The surface this binder covers has two parts: an exposed β-strand edge and, beside it, a patch of loops and helices rich in aromatic residues and prolines. It belongs to a bacterial FAS1-like dehydratase domain-containing protein. Every structure and every verdict on binding here comes from computation, not from experiment.

Target sequence: MADQSLVGYQFPSFRFKVEEGKIAEFAKAILCTDACYFDPEAARRQGFCALPAPPTFSTVSMHWHPPQEGNPLNLDLKRVLAGGNEWEYLRPVLAGEEFTVRSHIADVTCKRGAKGEMTLIVRETGFYDKQDQLALIARSTIIELPPPPPMDEHEVLPT

Starting minibinder, 64 residues: NSKRRKKYELEVKFPKPSWVPIFLPDLRALAALIKRIFGDRVKLKLTVDGDTIKLDIDIEIEEN

Computed backbone of the complex, before any changes:
Amino acid sequence: MADQSLVGYQFPSFRFKVEEGKIAEFAKAILCTDACYFDPEAARRQGFCALPAPPTFSTVSMHWHPPQEGNPLNLDLKRVLAGGNEWEYLRPVLAGEEFTVRSHIADVTCKRGAKGEMTLIVRETGFYDKQDQLALIARSTIIELPPPPPMDEHEVLPT
Amino acid sequence: NSKRRKKYELEVKFPKPSWVPIFLPDLRALAALIKRIFGDRVKLKLTVDGDTIKLDIDIEIEEN
């Protein structure tokens, strides 16, 4: 189903603005009450000139409201699982900033699991500021499980 | 009664180790939320390594 030719596939880019209200909503949704997400003075005491985005804000928040454009990777969605997420911050992501978000398939590998080979697909997303400087790399690992064994034809006995 | 364990990994790497104490409560809050959703079906391990916070999530899932 998925193969190495997917490496380099680019998803449609979009604009993403970091808003204080969305930071506060996200922090509340994950039950975080740290004052730096609500109070600019608390953020300044931590060394931030504006409210910082919570570490998982950018990817998790965007995942809840993605544009849906079919199945460009041609995956069998019934056998697709999330394997993990990584965030690599190169600098803070702060309220008031606006980014161009670009995603691509960075890697496709196979791993041997207990029930056969599964395909691991890494989607890499970069957050680029108005000077085209990268602030954050987010990586999502997607797993496509092996198909179940075929069973239709082998239960028909010709003899 | 088809059940299996699924592993899911979250990792955040910061520019400096001094950021870790600032944001570690977030990862703890996220872990607590995941535990609230899955209850006894989930095991969680939160670790800090220098500039990195890692949350390992192990969930028991029912197959159809």

The binder's first strand pairs with the target's edge through backbone hydrogen bonds to G83, N85, W87 and Y89. A loop then leads into the binder's first helix, which lies across target Y37, F48 and P55. Each step mutates the incumbent, the best design so far.

Q: What happens with F to I at position 14, in the binder's loop?

A: Predicted affinity is far lower. F14 rests against target P55 and Y89, whereas isoleucine only grazes Y89. Binder F23 also shifts off target Y37 and F48, and a backbone hydrogen bond to target G83 disappears. New contacts, including a salt bridge from binder K13 to target E86, do not compensate. The ring probably helps seat both loop and helix, and it stays.

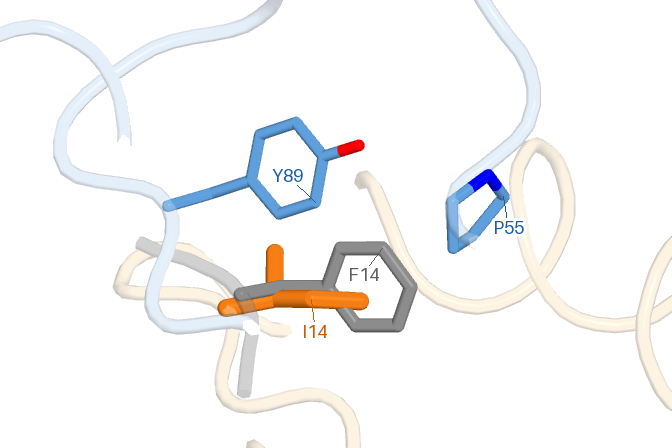
F to I at position 14, with the old side chain in gray, the new one in orange, and target P55 and Y89 in blue. Throughout, dashed lines are the polar contacts of just the one model drawn; the discussion ignores those that don't recur across predictions.

Q: How does L to Q at position 10, on the pairing strand, fare?

A: The mutation is predicted to weaken binding and is dropped. Glutamine keeps leucine's contact with target W87 and adds a hydrogen bond to target N85. However, binder Y8 loses its own bond to N85, and the backbone bond to target G83 goes. A polar amide may be a poorer neighbor for the tryptophan ring, and may compete with Y8.

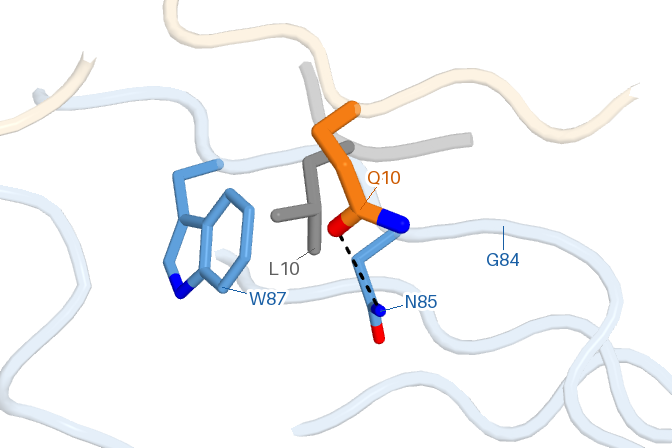
L to Q at position 10, with target G84, N85 and W87.

Q: What about K to R at position 13, farther along that strand?

A: It is predicted to be neutral, so lysine remains. Both residues lie against target E88 and bond to target W87 and Y89 through the backbone, and the positive charge is conserved.

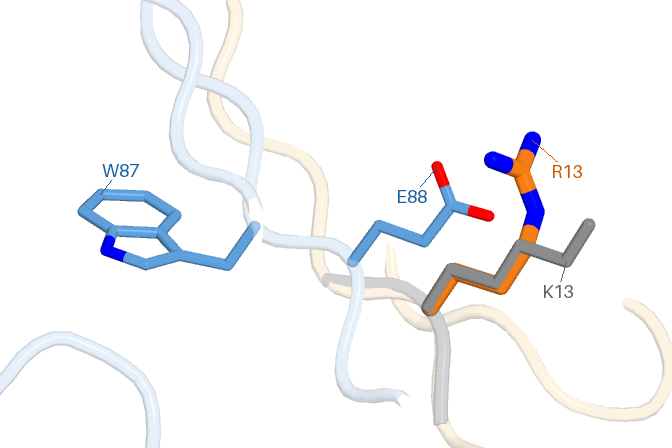
K to R at position 13, beside target W87 and E88.

Q: What follows from P to K at position 15, in the loop?

A: Predicted affinity hardly moves, and proline stays. Lysine still touches target L90 and trades packing against target Y89 for a backbone hydrogen bond with it. Binder W19 meanwhile exchanges target F48 for L90. The gains and losses may simply cancel.

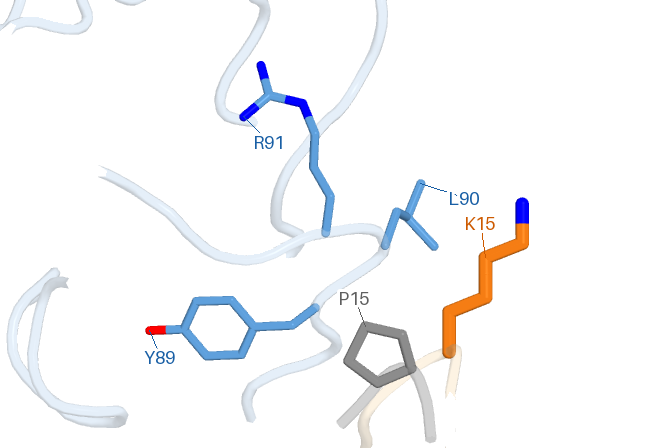
P to K at position 15, near target Y89, L90 and R91.

Q: What does A to I at position 29, in the helix, do?

A: Binding is computed to be about the same. Alanine touches target C32, and isoleucine reaches L31 as well, but the added contact brings no clear benefit. The incumbent stands.

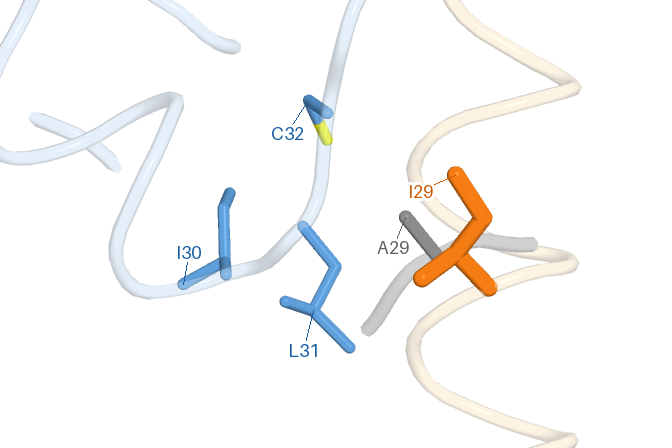
A to I at position 29, with target I30, L31 and C32.

Q: How does the design respond to K to L at position 13?

A: This step is predicted to be neutral and is not kept. Leucine preserves both backbone bonds and touches target E86 as well as E88. Even beside two glutamates, a positive charge appears dispensable here.

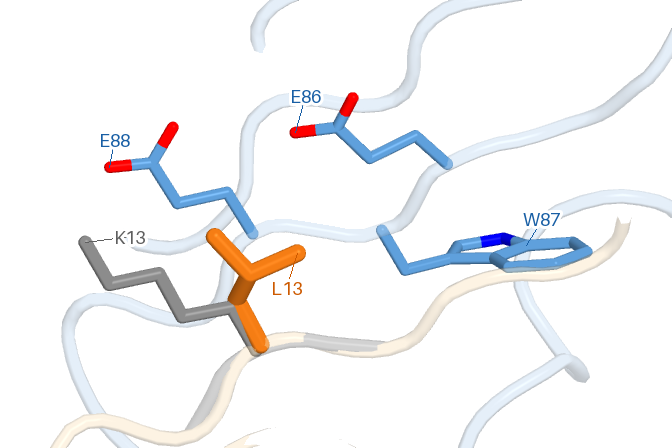
K to L at position 13, with target E86, W87 and E88.

Q: And K to H at position 7, early in the strand?

A: Predicted affinity is essentially unchanged, so lysine stays. It only brushes target G83, and histidine only brushes A82 and G83, leaving little to gain or lose.

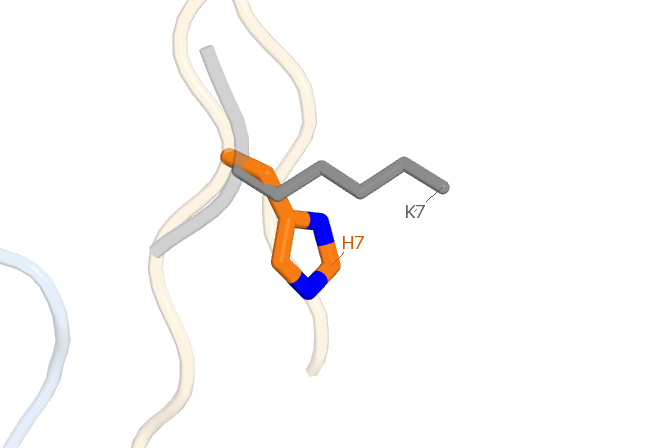
K to H at position 7, with no target residue close enough to be drawn.

Q: What comes of W to I at position 19, in the helix?

A: The mutation is computed to be neutral and is set aside. Tryptophan lies against target F48, R91 and P92, while isoleucine scarcely reaches P92. The contacts do not explain why that loss costs so little.

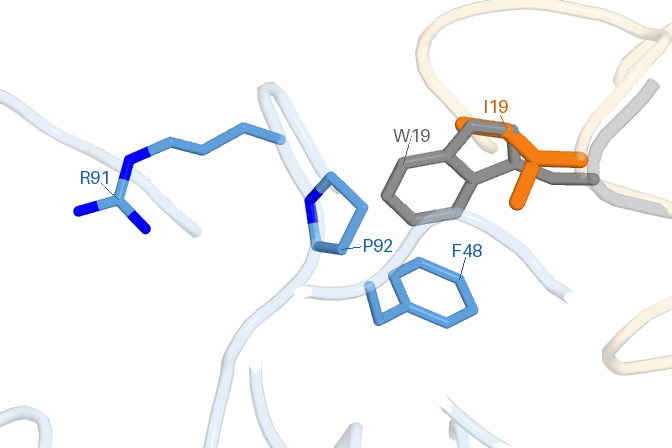
W to I at position 19, near target F48, R91 and P92.

Q: How does V to W at position 12, on the strand, turn out?

A: The design is predicted to bind about as tightly as before, and valine stays. Tryptophan keeps target P55 and W87 but loses Y89. Binder D26 gains hydrogen bonds to target T56, while binder Y8 and E9 lose bonds to target N85 and G83, respectively. The bulk seems to redistribute contacts without improving the fit.

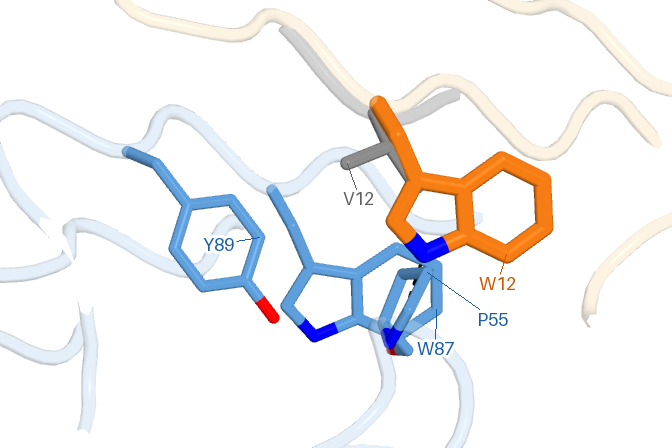
V to W at position 12, with target P55, W87 and Y89.

Q: What happens when L to M at position 10 and E to I at position 11 come together?

A: The pair is predicted to strengthen binding, and the double mutant becomes the incumbent. Methionine retains target W87 and also reaches T56. Isoleucine keeps the backbone bonds to target N85 and W87 and rests against target E86, where glutamate had placed a like charge. Relief of repulsion and better nonpolar packing are both plausible, but neither mutation is tested alone.

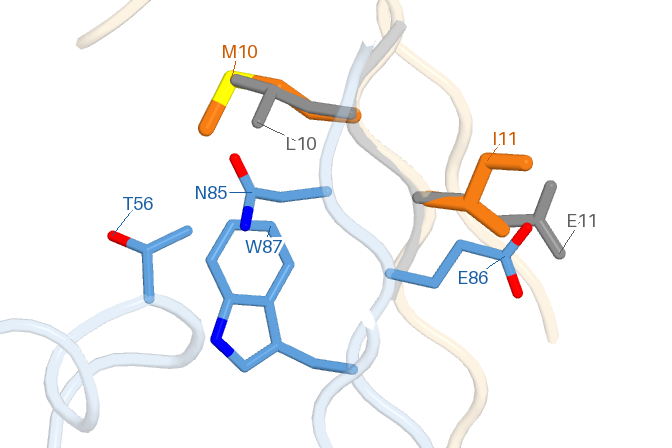
L to M at position 10 and E to I at position 11, with target T56, N85, E86 and W87.

Q: What is the effect of E to R at position 9, on the same strand?

A: The charge reversal is predicted to be neutral, and glutamate remains. Arginine keeps the backbone bond to target N85 and restores one to G83 that the incumbent lacks. This position engages through its backbone, which may explain the tolerance.

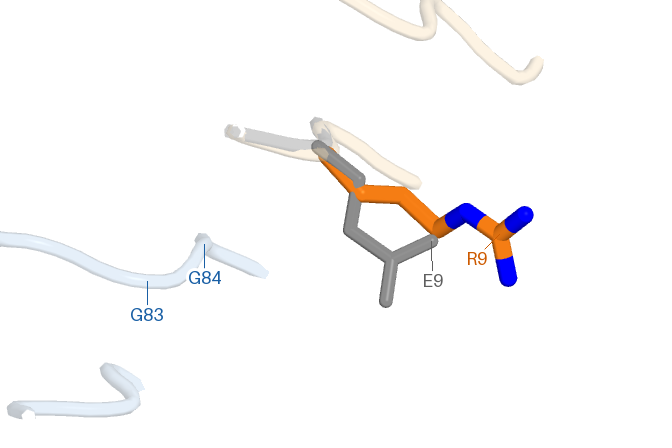
E to R at position 9, beside target G83 and G84.

Q: What about I to K at position 11?

A: Predicted affinity stays level, so isoleucine is retained. Lysine makes the same backbone bonds and also lies against target E86, without forming a salt bridge. If this position matters, avoiding a negative charge may count for more than supplying a positive one.

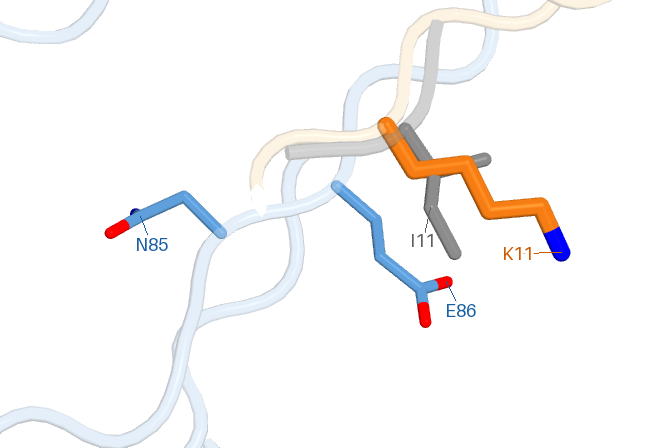
I to K at position 11, with target N85 and E86.

Q: How does L to F at position 27, in the helix, fare?

A: It is computed to make little difference and is not adopted. Either residue touches target P55. The ring finds no new partner, and a few other contacts lapse, including that of binder F14 with target Y89.

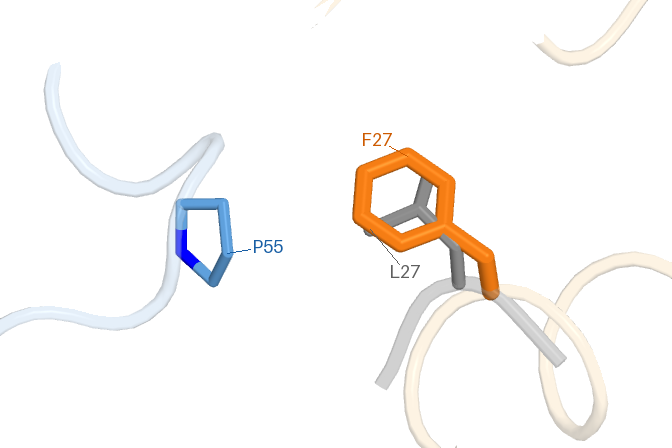
L to F at position 27, beside target P55.

Q: What does F to M at position 23, one helical turn earlier, do?

A: This design is predicted to bind more weakly, so phenylalanine stays. Its ring spans target Y37, F48, P52 and P55, while methionine holds only F48 and P55. A slim, flexible chain probably cannot fill this aromatic and proline-lined site as a flat ring does.

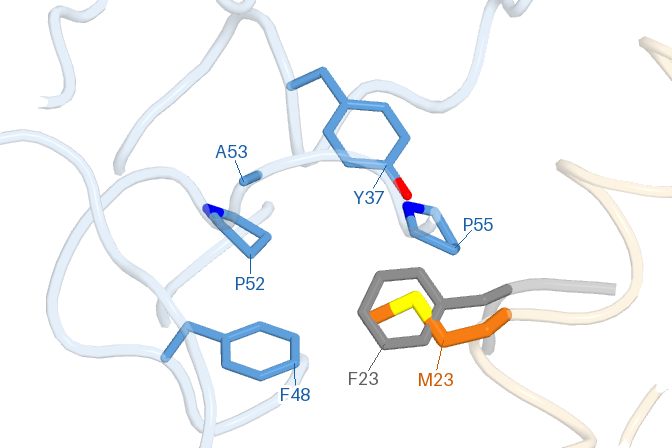
F to M at position 23, with target Y37, F48, P52, A53 and P55.

Q: How does P to K at position 15 behave in the present incumbent?

A: Once more it is predicted to be neutral and is left out. Lysine again replaces packing on target Y89 with a backbone bond and keeps target L90, so the strand mutations seem not to alter this trade.

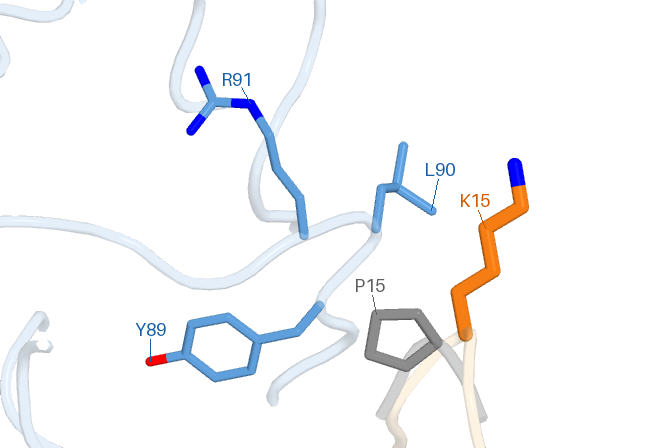
P to K at position 15, with target Y89, L90 and R91.

Q: What follows from W to Y at position 19?

A: Predicted affinity is higher, and Y19 joins the incumbent. Before this step, tryptophan touches target R91 and P92; tyrosine instead touches F48 and P92. Binder K6 also loses contact with target L81. Since isoleucine gave no gain earlier, smaller size alone is an unlikely cause, and a compact ring may sit better against F48.

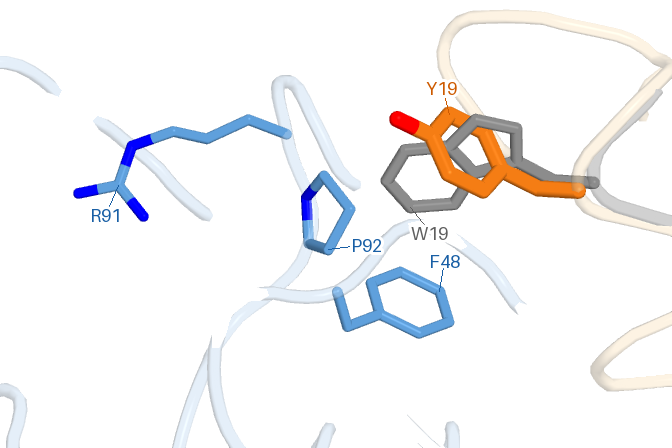
W to Y at position 19, near target F48, R91 and P92.

Q: What comes of D to F at position 26, in the helix?

A: The mutation is computed to be favorable and is carried forward. Aspartate hydrogen-bonds to target Y37 and touches P55, but sits near the like charge of target D34. Phenylalanine gives up that bond and nestles among the target's own F26, I30, C32, Y37, P54 and P55, although binder F14 and L27 lose touch with P55. Covering this largely nonpolar patch and removing the repulsion probably outweigh the losses.

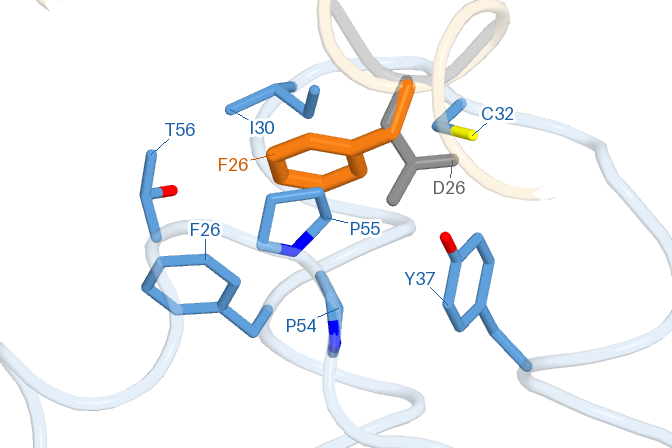
D to F at binder position 26, with target F26, I30, C32, Y37, P54, P55 and T56.

The best design overall carries M10, I11, Y19 and F26. It is predicted to bind far more tightly than the starting design, and its interface is modelled with confidence.

Final sequence: NSKRRKKYEMIVKFPKPSYVPIFLPFLRALAALIKRIFGDRVKLKLTVDGDTIKLDIDIEIEEN

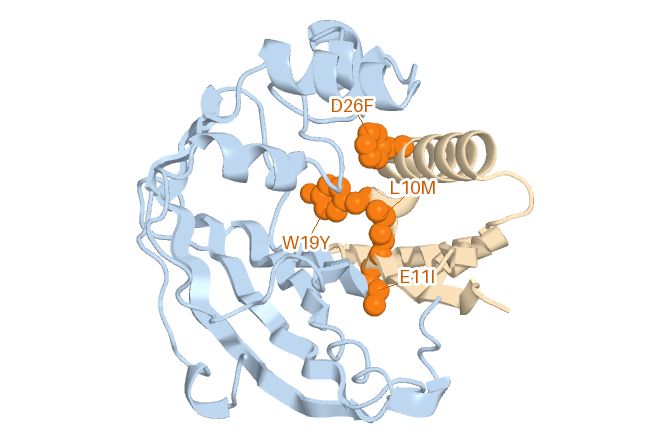
The whole final complex, with the target in pale blue, the binder in pale orange, and the side chains that differ from the start as orange spheres.

For this target, the predictions favor a strand paired with the exposed edge and a helix that lays aromatic rings on the neighboring patch. Binder positions 9, 11 and 13 carry the backbone hydrogen bonds and accept varied side chains, though an acid at 11, beside target E86, is probably best avoided. Position 10 prefers a nonpolar chain, such as leucine or methionine, to glutamine against target W87. Valine suffices at 12, and binder Y8 covers target A82 to N85.

Beyond the strand, the predictions favor phenylalanine at binder positions 14 and 23, where isoleucine and methionine, respectively, are predicted to be deleterious despite being hydrophobic. They also favor tyrosine at 19, against target F48 and P92, and phenylalanine rather than an acid at 26, in the patch around target Y37 and P55. Extra bulk at binder positions 12, 27 and 29 brings no predicted gain, so large rings are best placed where the target offers several nonpolar partners for them.